Side-chain swaps in a nanobody against a HicB-like antitoxin

The target is a HicB-like antitoxin domain protein from the Terrabacteria group: MTLREKIHATVYPGDQSGYVAECEEFAIVTQGQTLDEIMQNLSEAIALYLEDEDLNQLQVVAQPSIIVTFELVPQYA

The starting binder is a nanobody of 121 residues: EVQLVESGGGLVQPGGSLRLSCAASGFTISEYVMYWVRQAPGKGLEWVSEIFGRRGITKYPDSVKGRFTISRDNAKNTLYLQMNSLRPEDTAVYYCAKGAVMASRHAFDYRGQGTLVTVSS

Predicted starting complex, target first:
């Protein structure tokens, strides 16, 4: 039996300001104004989600690592 | 100020269809998990659908899967619930809900006043 050891999320700029992070495997979406804040908020949101769920049903280890992809929108010349 | 206003409820016969709407203001719905929940008379709140992420990933409990469809129009900041093949046990007040930041799944921090759906002969 293979449990999921990694959770994947994408961080991208919010519609008005700041950043949005959304998880691929679970219904987790959080926000932050800076990259430091969004990383902290994403980590906490995932931890809260897993604390409240049956890990066997989710087929995930108790403390998975988080793989984060950042979407940048540069200002091109 | 966050506001959610549901509409589209009414009386419908079993097997019929209804489409509920939820006009949202004060936040961008595509940046949150959005829910439809319902409360039947004398019962607690029951989750009936969710939509999240830029791709609009949707999920449903077995009780409504295949009959209900959640959708959204991000340009209008509006959430929808298409309800088909309605049954008397679907009778409830339906609420649109904004997922709570930093909370467990199915937790929400705001909901509207609700719209009543009655399924009866």
């Amino acid at each position: 039996m293979t449990l999921r050891e990694k959770i994947h999320a994408t961080v991208y700029p919010g519609d008005q300001s700041g950043y949005v992070a959304e998880c691929e495997e679970f219904a987790i979406v959080t926000q932050g104004q800076t990259l430091d804040e969004i990383m902290q908020n994403l980590s906490e949101a995932i931890a809260l989600y897993l604390e409240d769920e049956d890990l066997n049903q989710l087929q995930v280890v108790a403390q998975p690592s988080i793989i984060v992809t950042f979407e940048l929108v540069p200002q091109y010349a | 100020e966050v506001q959610l206003v549901e509409s589209g409820g009414g009386l419908v016969q079993p097997g019929g269809s209804l489409r509920l709407s939820c006009a949202a203001s004060g936040f961008t719905i595509s940046e949150y998990v959005m829910y439809w929940v319902r409360q039947a008379p004398g019962k607690g709140l029951e989750w009936v659908s969710e939509i999240f992420g830029r791709r609009g990933i949707t999920k449903y409990p077995d009780s409504v899967k295949g009959r209900f469809t959640i959708s959204r129009d991000n340009a209008k900041n509006t959430l929808y619930l298409q309800m088909n093949s309605l049954r008397p046990e679907d009778t409830a007040v339906y609420y649109c809900a904004k997922g709570a930041v930093m909370a467990s799944r199915h937790a929400f921090d705001y909901r509207g006043q609700g719209t009543l759906v009655t399924v009866s002969s």

The site spans target strands, loops and a helical patch. In the binder's first loop, CDR1, E31, Y32 and V33 meet target D15, V20, V29 and Q31. In CDR2, F52 rests on target F26 and A27, while R54 reaches target Y12, E22 and E71. CDR3 lies along the target from N41 to E53. Numbering runs sequentially along each chain and follows no antibody scheme. Every structure and binding outcome here is computed, and none is measured.

Problem: How does binding change with I to R at position 57 in CDR2 and R to P at position 105 in CDR3? Binder I57 has no stable contact, and R105 lies against target Y49 and E53.

Solution: Predicted binding gets a boost, and this design becomes the running best. R57 forms a salt bridge with target E22 and hydrogen bonds to the backbone of target C23 and E24. P105 keeps the old partners and adds target D52. A positive charge plausibly suits the acidic patch, and proline may steady CDR3, but their shares cannot be separated.

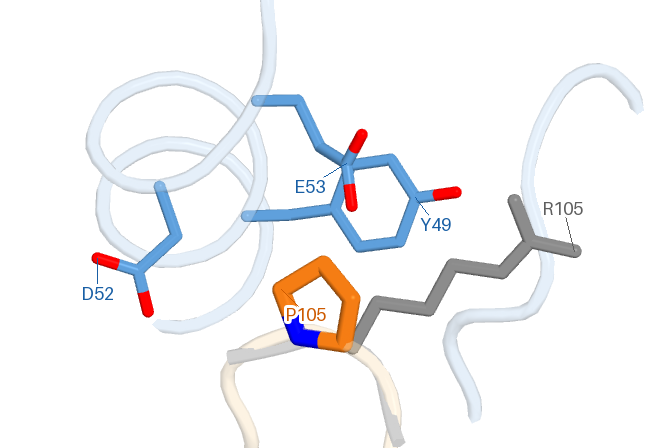
R to P at position 105 beside target Y49, D52 and E53, with the old side chain gray, the new orange and target residues blue. Throughout, dashed lines are the polar contacts of just the one model drawn; a bond that most other predictions lack is treated as absent in the text.

Problem: With Y to L at position 32 and G to R at position 53, would the binder lose grip? Y32 leans on target Q31, and G53 in CDR2 grazes target E22 and V29.

Solution: Yes, its predicted grip loosens greatly, and no reliable bound arrangement emerges. Arginine may not fit where glycine sits, though either swap could be responsible.

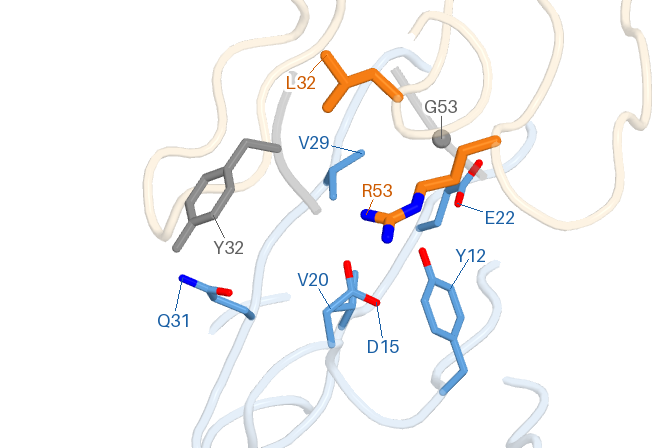
G to R at position 53 and Y to L at position 32, with target E22, V29 and Q31.

Problem: What happens to binding with F to V at position 52? The binder's ring rests on target F26 and A27.

Solution: Predicted binding increases, and V52 joins the running best. Valine touches only target A27, but binder R55 and R57 gain hydrogen bonds to target E22 and F26 respectively, and binder V101 meets target T30. The smaller side chain probably lets its neighbours settle closer.

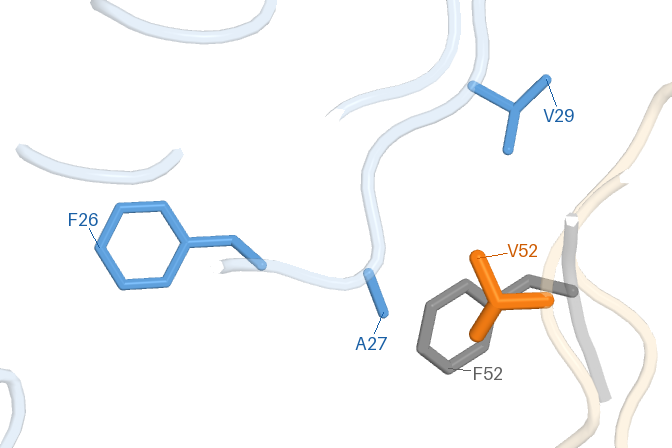
F to V at position 52, with target F26, A27 and V29.

Problem: Are Y to F at position 32 and E to D at position 50 a help, a hindrance or neither? Y32 contacts target Q31, and E50 in CDR2 just brushes target A27.

Solution: A hindrance, by prediction. Both new residues keep those contacts, yet binder R57 loses its bonds to the backbone of target C23 and F26. These modest swaps may shift CDR2 indirectly.

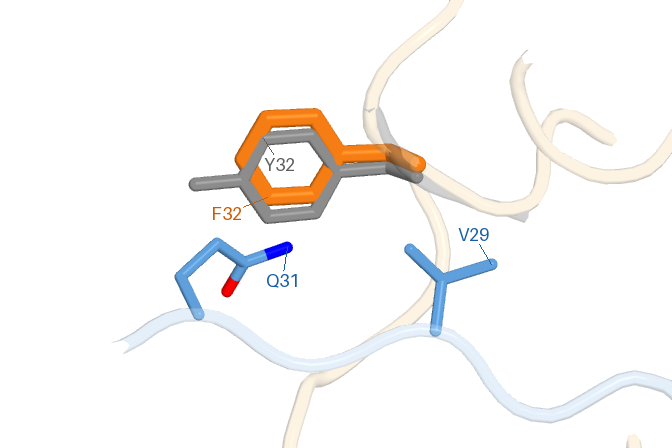
Y to F at position 32, with target V29 and Q31.

Problem: Does V to R at position 52 disrupt association? The binder's valine sits against target A27.

Solution: Yes, modelled association is severely disrupted, with no trustworthy placement of the binder. A long, charged side chain probably fits poorly in this close, nonpolar spot.

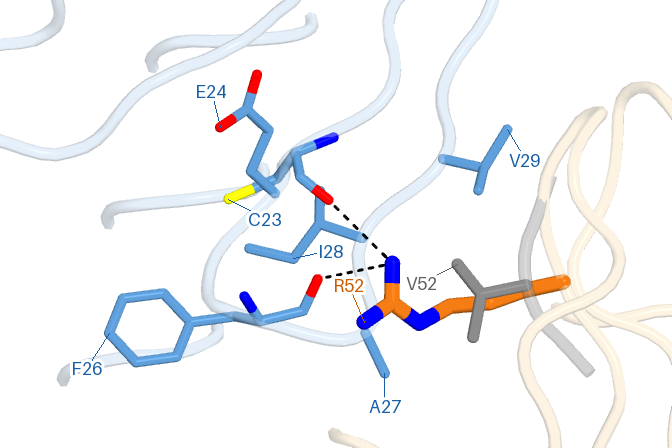
V to R at position 52, with target F26, A27 and V29.

Problem: Would you expect E to W at position 31 and V to I at position 33 to help engagement? E31 touches target G14 and V20 and hydrogen bonds with target D15 and Q31. V33 rests on target A27 and V29.

Solution: No, they are predicted to hinder it badly. No dependable complex forms. Both swaps add bulk and may crowd CDR1, but neither is tested alone.

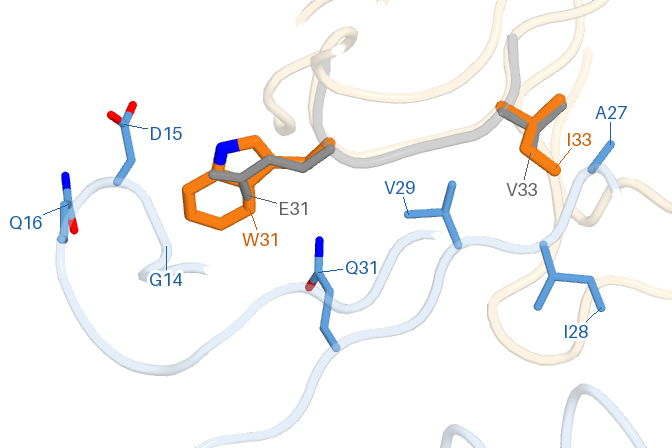
E to W at position 31 and V to I at position 33, with target D15, A27, V29 and Q31.

Problem: How do R to I at position 55 and R to G at position 57 change binding? In CDR2, the backbone of R55 bonds to target E22, while R57 bonds to the backbone of target C23, E24 and F26.

Solution: They sharply erode predicted binding. I55 keeps the backbone bond and adds packing against target T10, Y12 and E22, whereas G57 holds nothing steadily. Losing the R57 network is the likelier cause, although the pairing leaves that unproven.

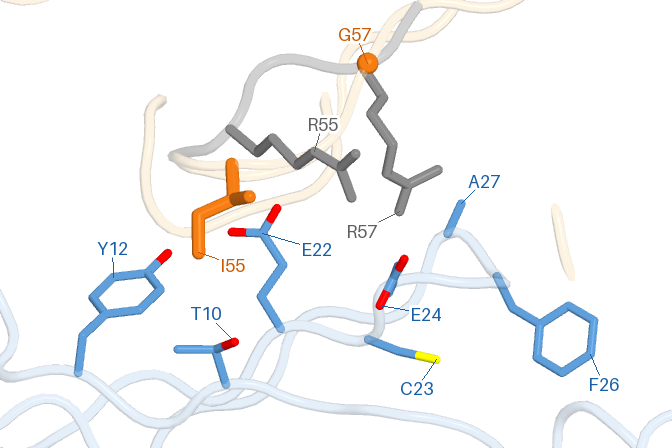
R to I at position 55 and R to G at position 57, with target Y12, E22, C23, E24 and F26.

Problem: Would T to I at position 28 with G to L at position 53 cost the binder its grip? T28 in CDR1 skims target D15, and G53 skims target Y12, E22 and V29.

Solution: Yes, the computed grip is far looser, and the binder finds no convincing position. Crowding at position 53 is again plausible, with the other swap's role unknown.

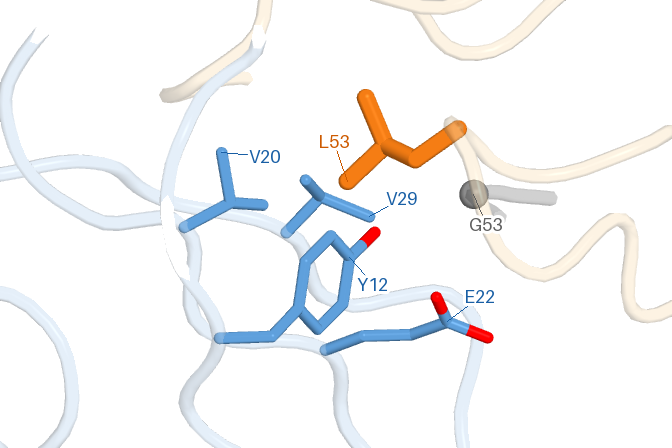
G to L at position 53, with target Y12, V20, E22 and V29.

Problem: Suppose we introduce Y to P at position 32, where the binder's tyrosine lies on target Q31. What happens to binding?

Solution: Predicted binding decreases steeply. P32 only grazes target V29, and binder E31 loses its contact with target G14 and its backbone bond to target Q31. New contacts elsewhere, including a bond from binder T28 to target D15, do not compensate. Proline probably distorts CDR1.

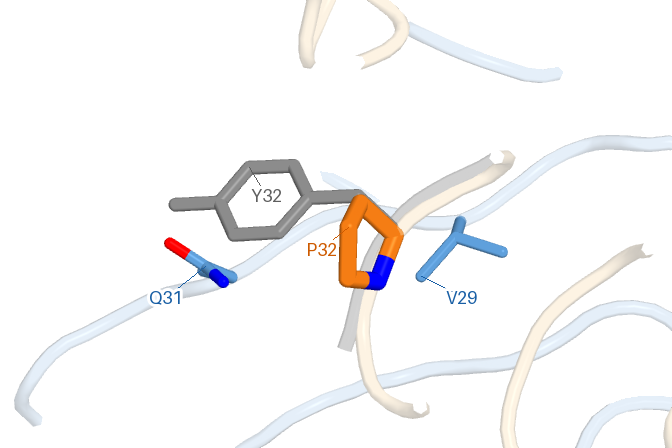
Y to P at position 32, with target V29 and Q31.

Problem: What is your verdict on G to N at position 53 with V to F at position 101? G53 lightly meets target Y12, E22 and V29, and V101 in CDR3 presses on target T30.

Solution: A major predicted hindrance, leaving no credible docking. Both positions may have little room for larger residues, and the blame cannot be divided.

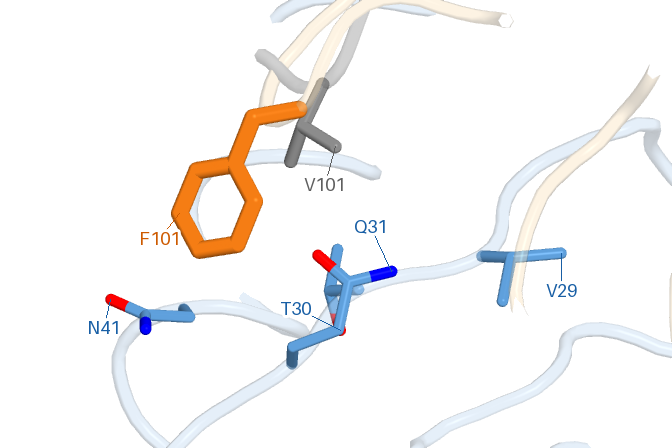
V to F at position 101, overlaid on the earlier design's pose, with target V29, T30, Q31 and N41.

Problem: Does R to G at position 54 disrupt association? Binder R54 lies against target Y12, forms a salt bridge with target E71, and bonds through its backbone to target Y12 and E22.

Solution: Yes, association is weaker in the model. G54 retains both backbone bonds but loses the packing and the salt bridge, which suggests that the side chain itself contributes.

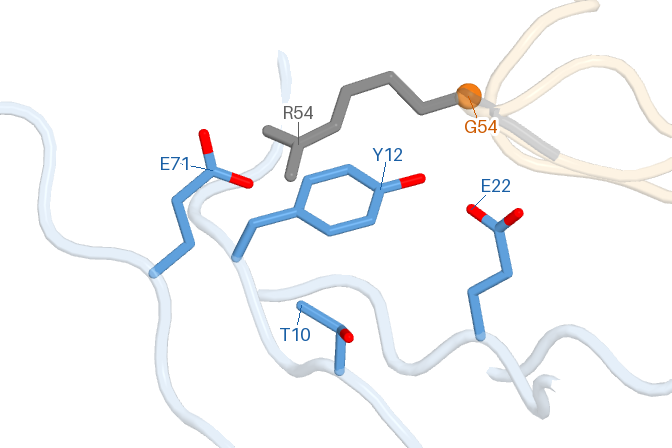
R to G at position 54, with target Y12, E22 and E71.

Problem: Should G to Y at position 56 help engagement? This CDR2 glycine makes only glancing contact with target E22.

Solution: No, it is expected to hinder engagement greatly. Y56 finds no lasting partner, and binder R57 loses its bond to target C23, though binder R55 gains contact with target E22. These small changes hardly explain so large a drop, and the loop may need glycine's flexibility.

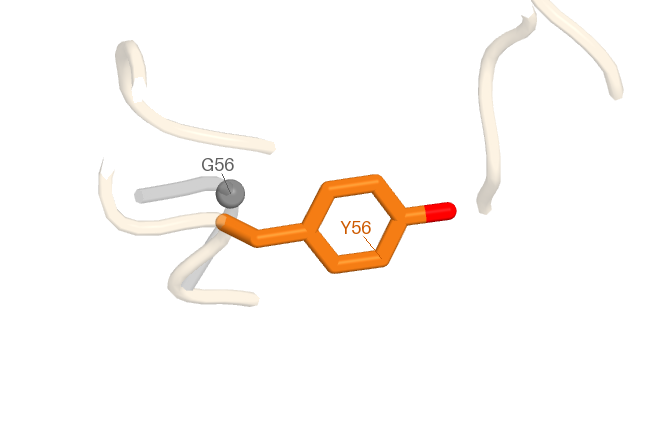
G to Y at position 56, with no target residue near enough to draw.

Problem: How does V to Y at position 52 change binding? The binder's valine touches target A27.

Solution: It erodes predicted binding. Y52 contacts target F26, A27 and V29 and bonds to the F26 backbone. However, binder R55 loses its bond to target E22, and binder R57 its bonds to target C23 and F26. As with phenylalanine, a ring seems to gain contacts at its neighbours' expense.

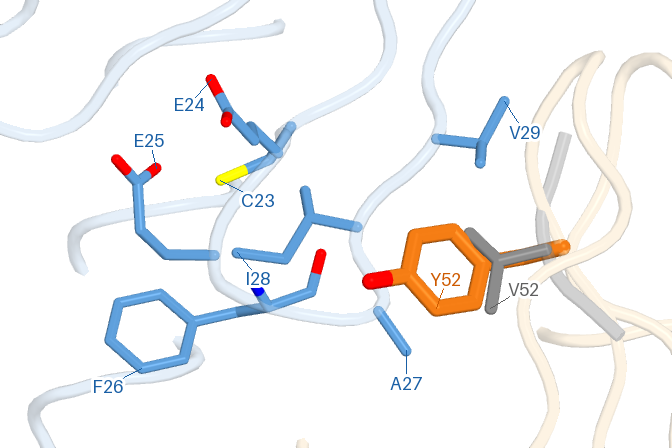
V to Y at position 52, with target C23, F26, A27 and V29.

Problem: Would grip loosen with E to N at position 31 and G to L at position 53? E31 engages target G14, D15, V20 and Q31, while G53 brushes target Y12, E22 and V29.

Solution: Yes, predicted grip loosens drastically, and the binder's placement is uncertain. Every design that replaces G53 ends this way, suggesting a lack of space there, although each carries a second swap.

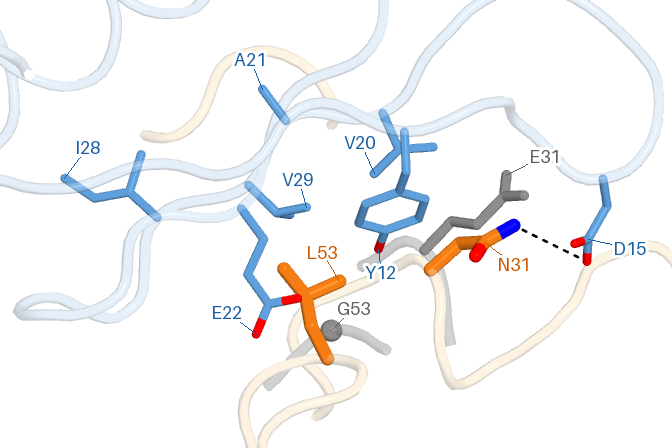
E to N at position 31 and G to L at position 53, with target Y12, D15, V20 and E22.

Problem: What happens to binding with V to P at position 101 and A to G at position 103? In CDR3, V101 rests on target T30, and A103 has no regular partner.

Solution: Predicted binding increases, and both swaps enter the running best. P101 stays on target T30, G103 brushes target L48 and Y49, and binder E31 adds packing against target D15. The contacts change little, so the pair may work by improving the loop's shape.

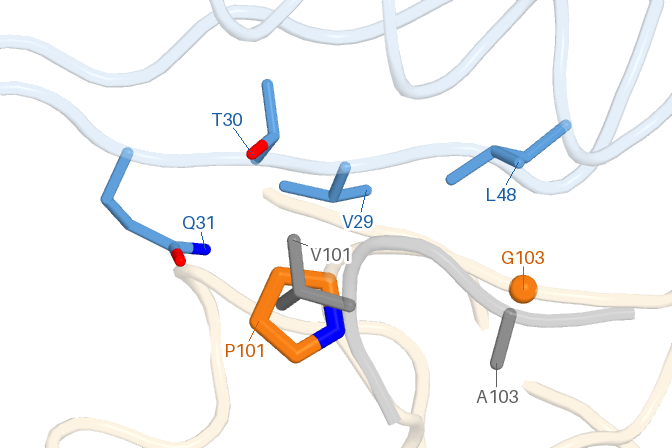
V to P at position 101 and A to G at position 103, with target T30 and L48.

Problem: Is M to H at position 102 a help, a hindrance or neither? Binder M102 lies along the target helix at N41, E44, A45 and L48.

Solution: A predicted hindrance, so methionine stays. H102 keeps only target A45 and L48, and a new backbone bond from binder S104 to target D52 does not make up the difference. Flexible methionine probably follows the helix better than a polar ring does.

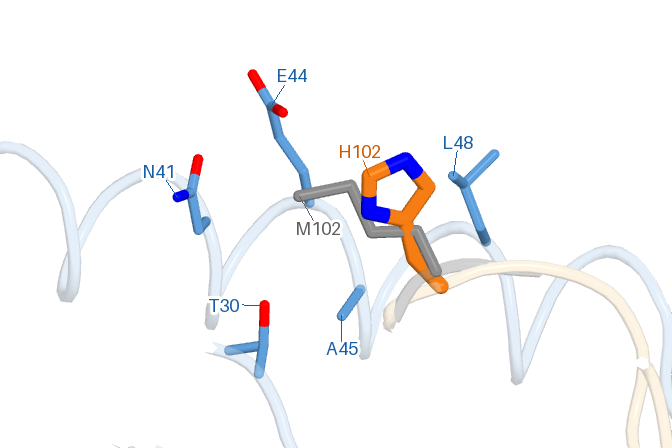
M to H at position 102, with target N41, E44, A45 and L48.

The best design overall carries V52, R57, P101, G103 and P105, and its predicted binding ranks far above the start: EVQLVESGGGLVQPGGSLRLSCAASGFTISEYVMYWVRQAPGKGLEWVSEIVGRRGRTKYPDSVKGRFTISRDNAKNTLYLQMNSLRPEDTAVYYCAKGAPMGSPHAFDYRGQGTLVTVSS

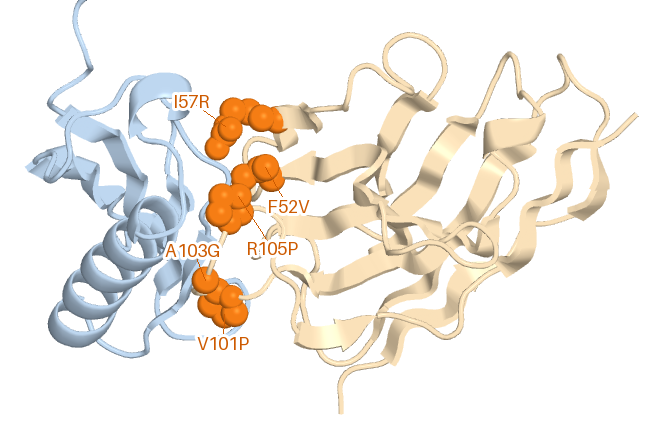
The whole final complex, with the target pale blue, the binder pale orange and side chains that differ from the start as orange spheres.

What does this target want from a binder? The predictions favor a positively charged CDR2 facing its acidic residues. Binder R54 pairs with target E71 and rests on target Y12, binder R55 pairs with target E24, and binder R57 bonds to the target backbone at C23, E24 and F26. Compact, nonpolar valine at binder position 52 appears to leave room for that network.

On the other loops, the predictions favor keeping binder E31, Y32 and V33 against the target's strands and nearby loops, with a flexible, nonpolar M102 on its helix. Binder P101 and G103 are favored as a pair, and P105 in company with R57. The predictions argue against large residues at binder position 52, proline at 32, histidine at 102 and tyrosine in place of G56. They also argue against removing the R54 side chain and, on the evidence of paired swaps, against giving up R57 or G53.